# Tuning an antibody against ribosomal protein L33

The target is large subunit ribosomal protein L33 from Pentapetalae.

Target sequence: MINVLKMGEKKKAGAMLVRLVSAAGTGFFYVVKKTKRLHSNNIKLEFRKYDPRVNRHVLFTEAKMK

Starting antibody Fv, numbered sequentially along each chain: VH: QVQLVQSGAEVKKPGASVKVSCKASGYTFTDYWLNWVRQATGQGLEWMGWINPENGNTGYAQKFQGRVTMTRNTSISTAYMELSSLRSEDTAVYYCARELGSPSPYALIYWGQGTTVTVSS VL: QSVLTQPPSVSAAPGQKVTISCSGSSSIFEVMKVSWYQQLPGTAPKLLIYDDDDRPSGIPDRFSGSKSGTSATLGITGLQTGDEADYYCGTVDTDNGNSIVFGGGTKLTVL

All structures here are computed models, and the binding outcomes drawn from them are predictions, not measurements.

## 1. Heavy Y106K

Problem: The starting design is the first template, the best design so far. Its heavy Y106, in CDR-H3, rests against target F29. Can lysine take its place?

Solution: The substitution is expected to hurt. No reliable complex emerges, perhaps because a charged, flexible chain suits F29 less than a ring does.

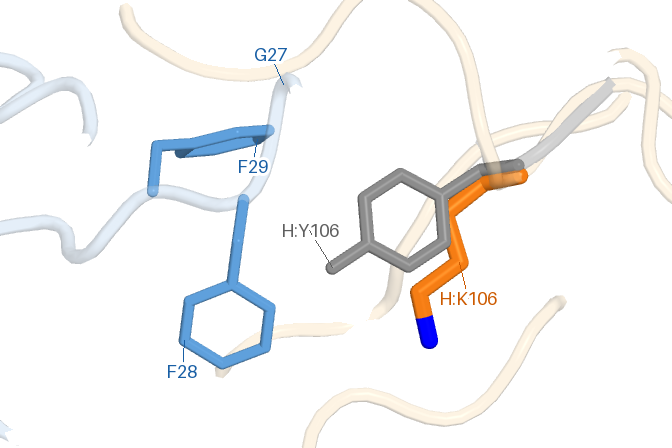
Heavy Y106K overlaid on the template's pose near target G27, F28 and F29, with the old side chain gray, the new orange and the target blue. Throughout, dashed lines are the polar contacts of just the one model drawn; the description keeps to bonds found in a majority of the models.

## 2. Light V92W

Problem: Light V92, in CDR-L3, also touches target F29. What does tryptophan do here?

Solution: It is expected to hurt. The binder's placement becomes uncertain, suggesting too little room for the large ring.

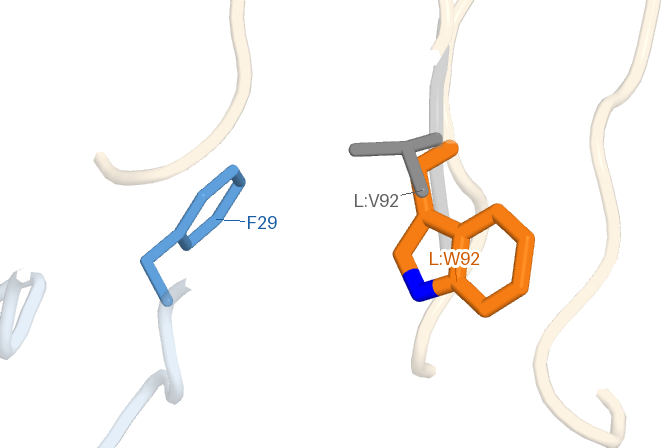
Light V92W beside target F29, overlaid on the template's pose.

## 3. Heavy P105A

Problem: Heavy P105, in CDR-H3, lies against target G27 and R53. How does alanine fare?

Solution: Alanine is expected to hurt, and the model settles on no clear arrangement. This template may depend on proline's contact with R53.

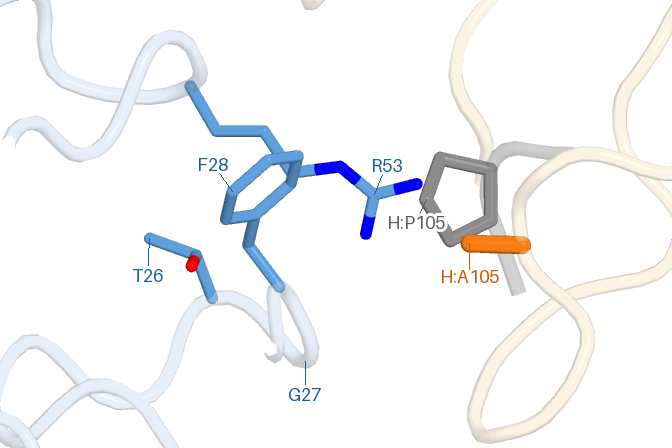
Heavy P105A with target T26, G27, F28 and R53.

## 4. Heavy W33I

Problem: Heavy W33, in CDR-H1, contacts target P52 and R53. What happens with isoleucine?

Solution: This is expected to help greatly, and the variant becomes the template. Heavy I33 still touches R53, heavy W50 now meets it, and heavy N52 and N55 hydrogen-bond to its backbone. Heavy S102 loses target T26, and heavy P105 loses R53. A smaller nonpolar residue probably lets CDR-H2 close around the arginine.

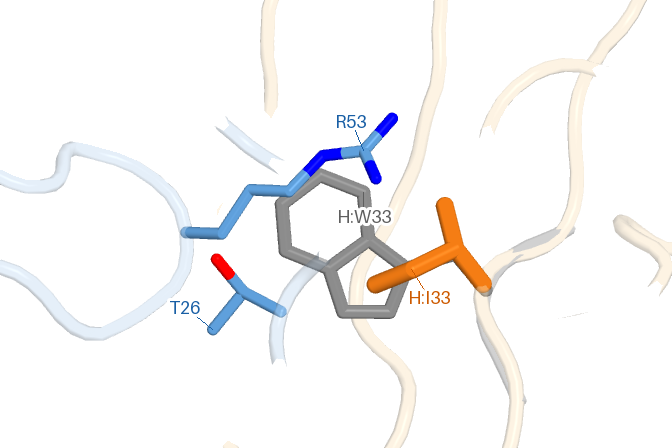
Heavy W33I near target T26 and R53, with the old binder overlaid on the new pose.

## 5. Heavy I33Q

Problem: Heavy I33 sits against target R53. Can glutamine do that job?

Solution: Glutamine is expected to hurt badly. It still touches R53, so the contacts do not explain the drop, though a polar amide may suit this spot poorly.

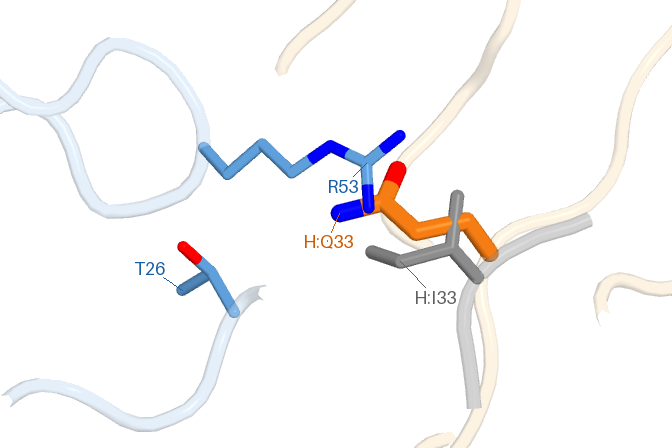
Heavy I33Q with target T26 and R53.

## 6. Heavy S102R

Problem: Heavy S102, in CDR-H3, only grazes target G25. Does arginine make a difference?

Solution: Little change is expected, and the template stays. Arginine also just brushes G25, suggesting a peripheral position. Elsewhere, heavy Y106 gains target G27, while light D53 loses a salt bridge to target K66.

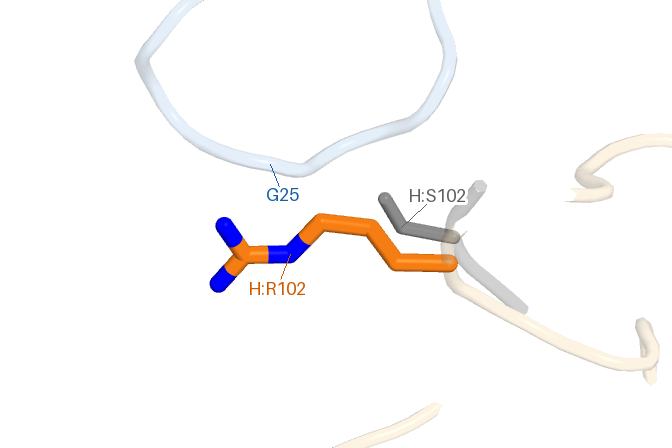
Heavy S102R beside target G25.

## 7. Heavy N57D

Problem: Heavy N57, in CDR-H2, hydrogen-bonds to the backbone of target P52 and R53. What follows from aspartate?

Solution: The step is expected to hurt severely, leaving no trustworthy pose. Backbone carbonyl oxygens may repel the new negative charge.

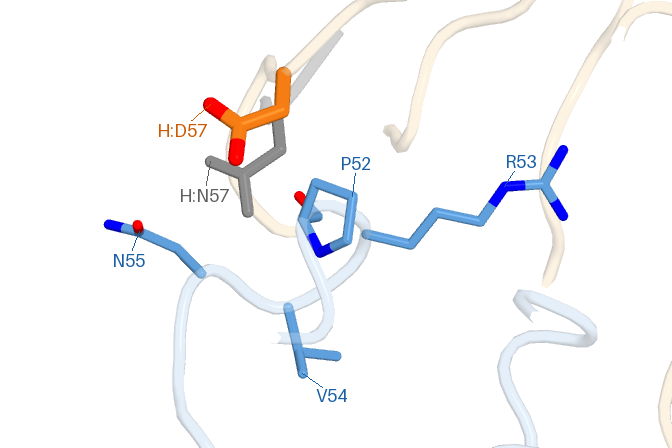
Heavy N57D with target P52, R53, V54 and N55.

## 8. Heavy W50D/N57L and light V31L

Problem: Heavy W50 and N57 both contact target P52 and R53. Light V31, in CDR-L1, touches target L17, R19 and V31. What if all three change?

Solution: Together they are expected to hurt greatly. The complex cannot be modelled reliably, and this step cannot apportion the blame.

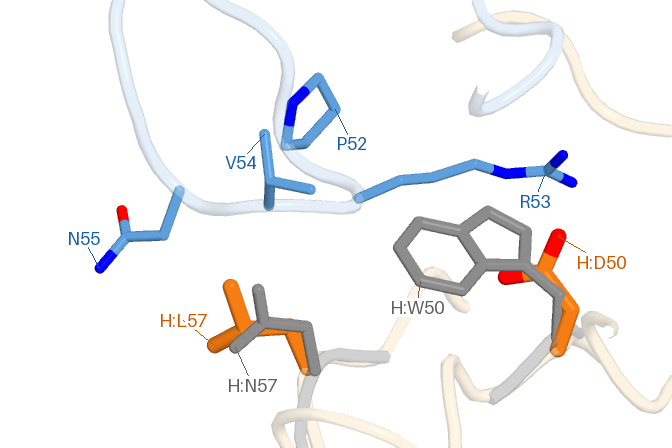
Heavy W50D/N57L overlaid on the template's pose near target P52, R53, V54 and N55.

## 9. Heavy I33E

Problem: Heavy I33 touches the positively charged target R53. How does glutamate compare?

Solution: Glutamate is expected to hurt sharply, and no dependable pose results. Taken with glutamine, this suggests that the position needs nonpolar packing, even beside an arginine.

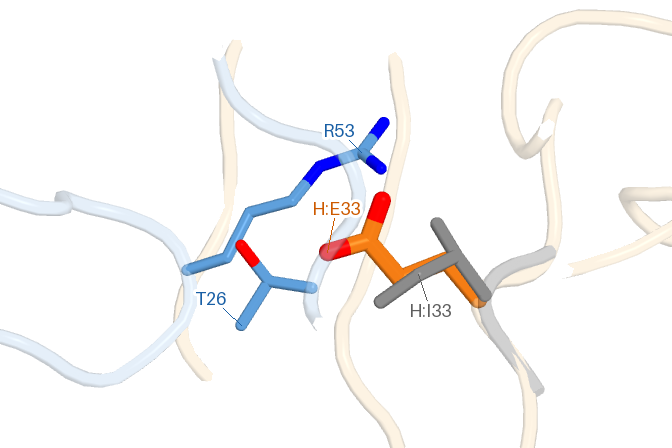
Heavy I33E overlaid on the template's pose near target T26 and R53.

## 10. Heavy I33E/N52E/Y106S

Problem: Heavy I33 touches target R53, heavy N52 bonds to its backbone, and heavy Y106 contacts both R53 and target F29. What do two glutamates and a serine do?

Solution: They are expected to hurt badly, with the binding geometry unresolved. I33E is damaging alone, so the effects of the others remain unclear.

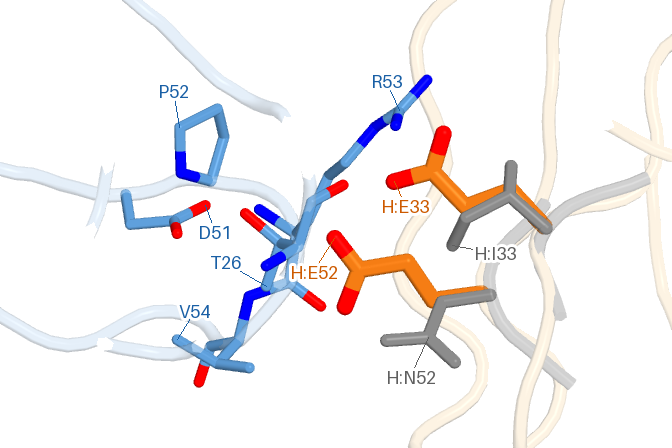
Heavy I33E/N52E overlaid on the template's pose near target T26, P52 and R53.

## 11. Heavy N57W

Problem: Heavy N57 bonds to the target backbone at P52 and R53. Can tryptophan serve instead?

Solution: Predicted binding is about level, so the template stays. Tryptophan lies against target V54 and N55, and heavy Y106 gains target G27. New packing may offset the lost hydrogen bonds, which points to charge as aspartate's problem.

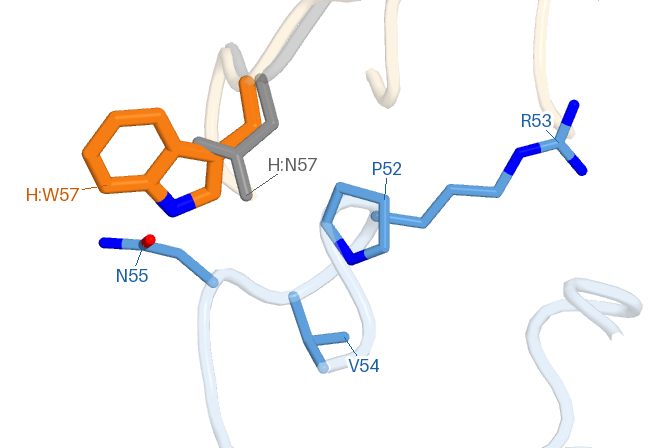
Heavy N57W with target P52, R53, V54 and N55.

## 12. Heavy W50D

Problem: Heavy W50, in CDR-H2, presses against target P52 and R53. What does aspartate do on its own?

Solution: The substitution is expected to hurt. Aspartate forms a salt bridge with R53, but this apparently cannot replace the ring's broad contact.

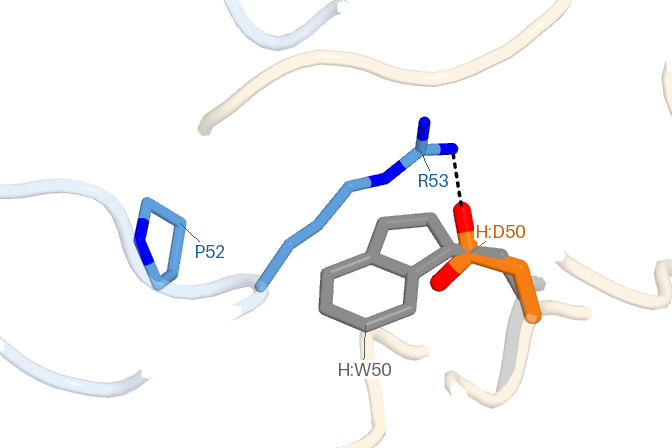
Heavy W50D with target P52 and R53.

## 13. Heavy P105S

Problem: Heavy P105 now touches only target G27. How does serine fare?

Solution: No real change is expected, and the template keeps proline. Serine makes no lasting contact, while heavy Y106 picks up G27. Proline may matter less than in step 3 because it no longer meets target R53, although the replacement also differs.

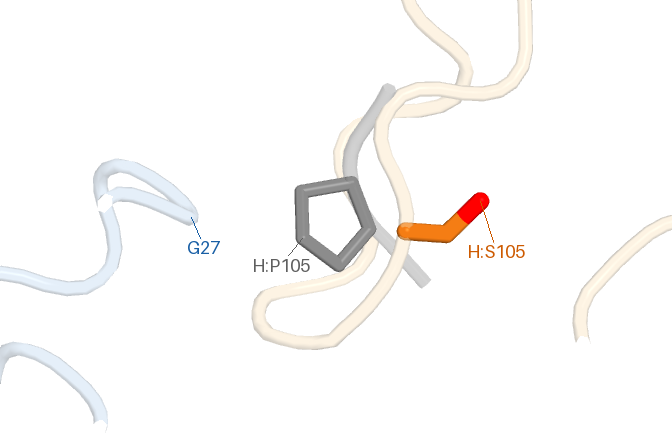
Heavy P105S beside target G27.

## 14. Heavy I109V

Problem: Heavy I109, in CDR-H3, has no persistent contact with the target. What does valine change?

Solution: The effect is expected to be neutral, leaving the template as it is. Valine does not engage the target either, so the missing methyl group probably matters little.

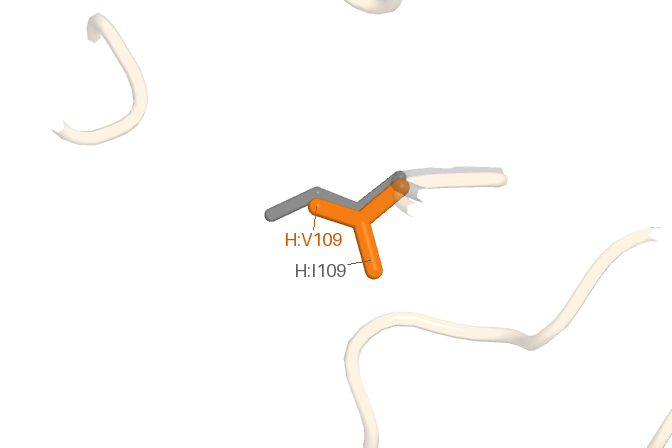
Heavy I109V, with no target residue near enough to draw.

## 15. Heavy E99Y

Problem: Heavy E99, in CDR-H3, forms a salt bridge with target R53. What if it becomes tyrosine?

Solution: Tyrosine is expected to hurt greatly. No convincing complex forms in the model, plausibly because R53 loses its charge partner and faces added bulk.

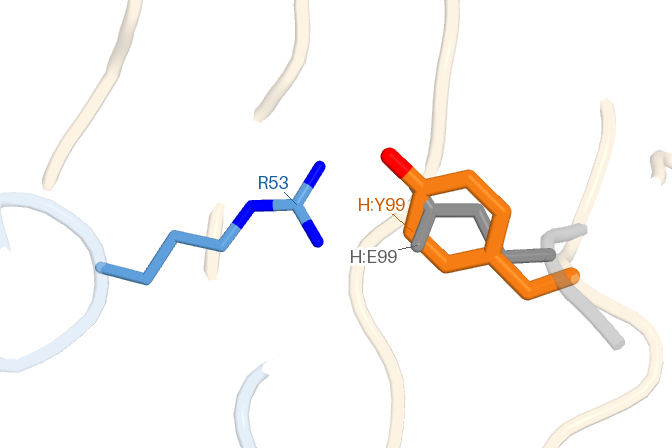
Heavy E99Y beside target R53, overlaid on the template's pose.

## 16. Light M32L

Problem: Light M32, in CDR-L1, leans on target F29. How does leucine compare?

Solution: Leucine is expected to help and enters the template. It touches the same residue, so the contacts leave the gain unexplained; its less flexible, branched shape may fit the ring better.

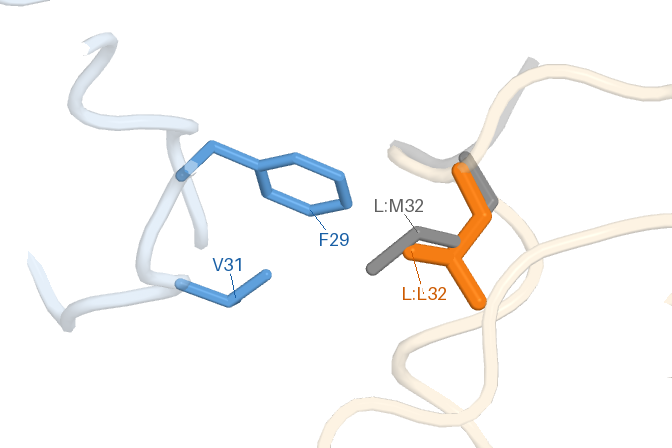
Light M32L with target F29 and V31.

## 17. Light I28V/K33E/G97W

Problem: In CDR-L1, light I28 touches target L17 and V31, and light K33 sits near the like-charged target R19. Light G97, in CDR-L3, skims target F28. What do these substitutions do together?

Solution: They are expected to help, and all three join the template. Light V28 keeps the same partners, light E33 forms a salt bridge with R19, and light W97 covers target F28, Y50 and P52. Light E30 and D51 also gain packing against target L17 and K66, respectively. Charge reversal and aromatic packing are both plausible causes, but neither is isolated.

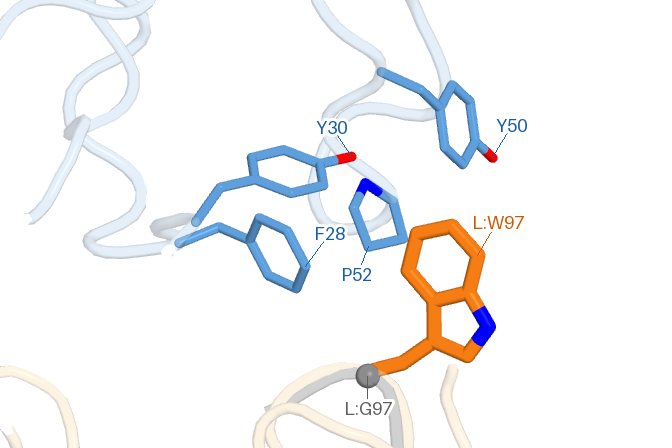
Light G97W with target F28, Y30, Y50 and P52.

## 18. Heavy Y106L

Problem: Heavy Y106 now contacts target G27, F29 and R53. Can leucine fill the role?

Solution: It is expected to hurt severely. Leucine keeps only F29, and light V28 and E30 lose target L17. Tyrosine's ring seems necessary to span this part of the site.

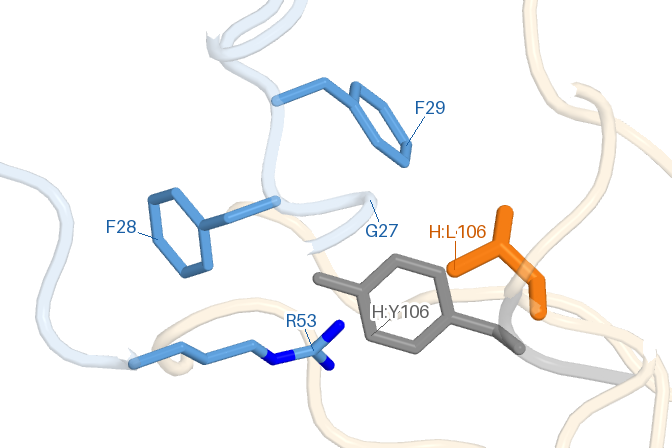
Heavy Y106L with target G27, F28, F29 and R53.

## What this target wants

The best design is the template from step 17, carrying heavy W33I and light I28V/M32L/K33E/G97W. It is predicted to bind far better than the start, with a confidently modelled interface.

Final sequence: VH: QVQLVQSGAEVKKPGASVKVSCKASGYTFTDYILNWVRQATGQGLEWMGWINPENGNTGYAQKFQGRVTMTRNTSISTAYMELSSLRSEDTAVYYCARELGSPSPYALIYWGQGTTVTVSS VL: QSVLTQPPSVSAAPGQKVTISCSGSSSVFEVLEVSWYQQLPGTAPKLLIYDDDDRPSGIPDRFSGSKSGTSATLGITGLQTGDEADYYCGTVDTDNWNSIVFGGGTKLTVL

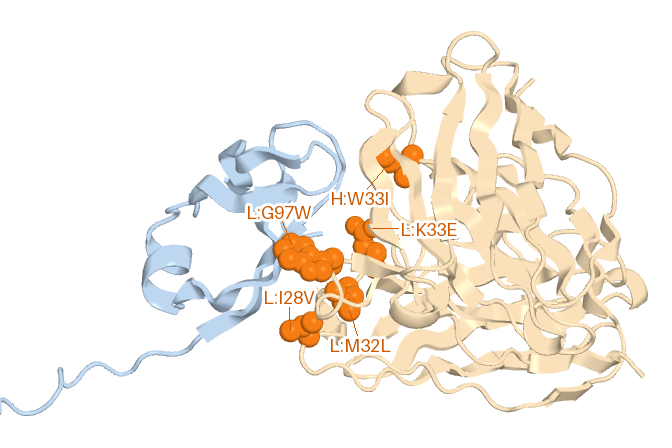
The final complex, with the target pale blue, the binder pale orange and side chains that differ from the start as orange spheres.

The predictions favor surrounding target R53 with a compact nonpolar residue at heavy 33, aromatic rings at heavy 50 and 106, and an acid at heavy 99. Heavy N52, N55 and N57 bond to its backbone, though heavy 57 also accepts tryptophan.

Around target F29, they favor heavy Y106 and modest aliphatic residues at light 32 and 92. As a group, they also favor valine at light 28, an acid at light 33 facing target R19, and tryptophan at light 97. In the final model, light V31 meets target L17 and V31, while light D51, D53 and D54 pair with target K66.

Heavy 102, 109 and, once W33I is present, 105 tolerate the substitutions tried in that setting. The predictions argue against acids at heavy 33, 50 or 57, glutamine or tryptophan at heavy 33, a bulky ring at light 92, and giving up heavy E99 or Y106.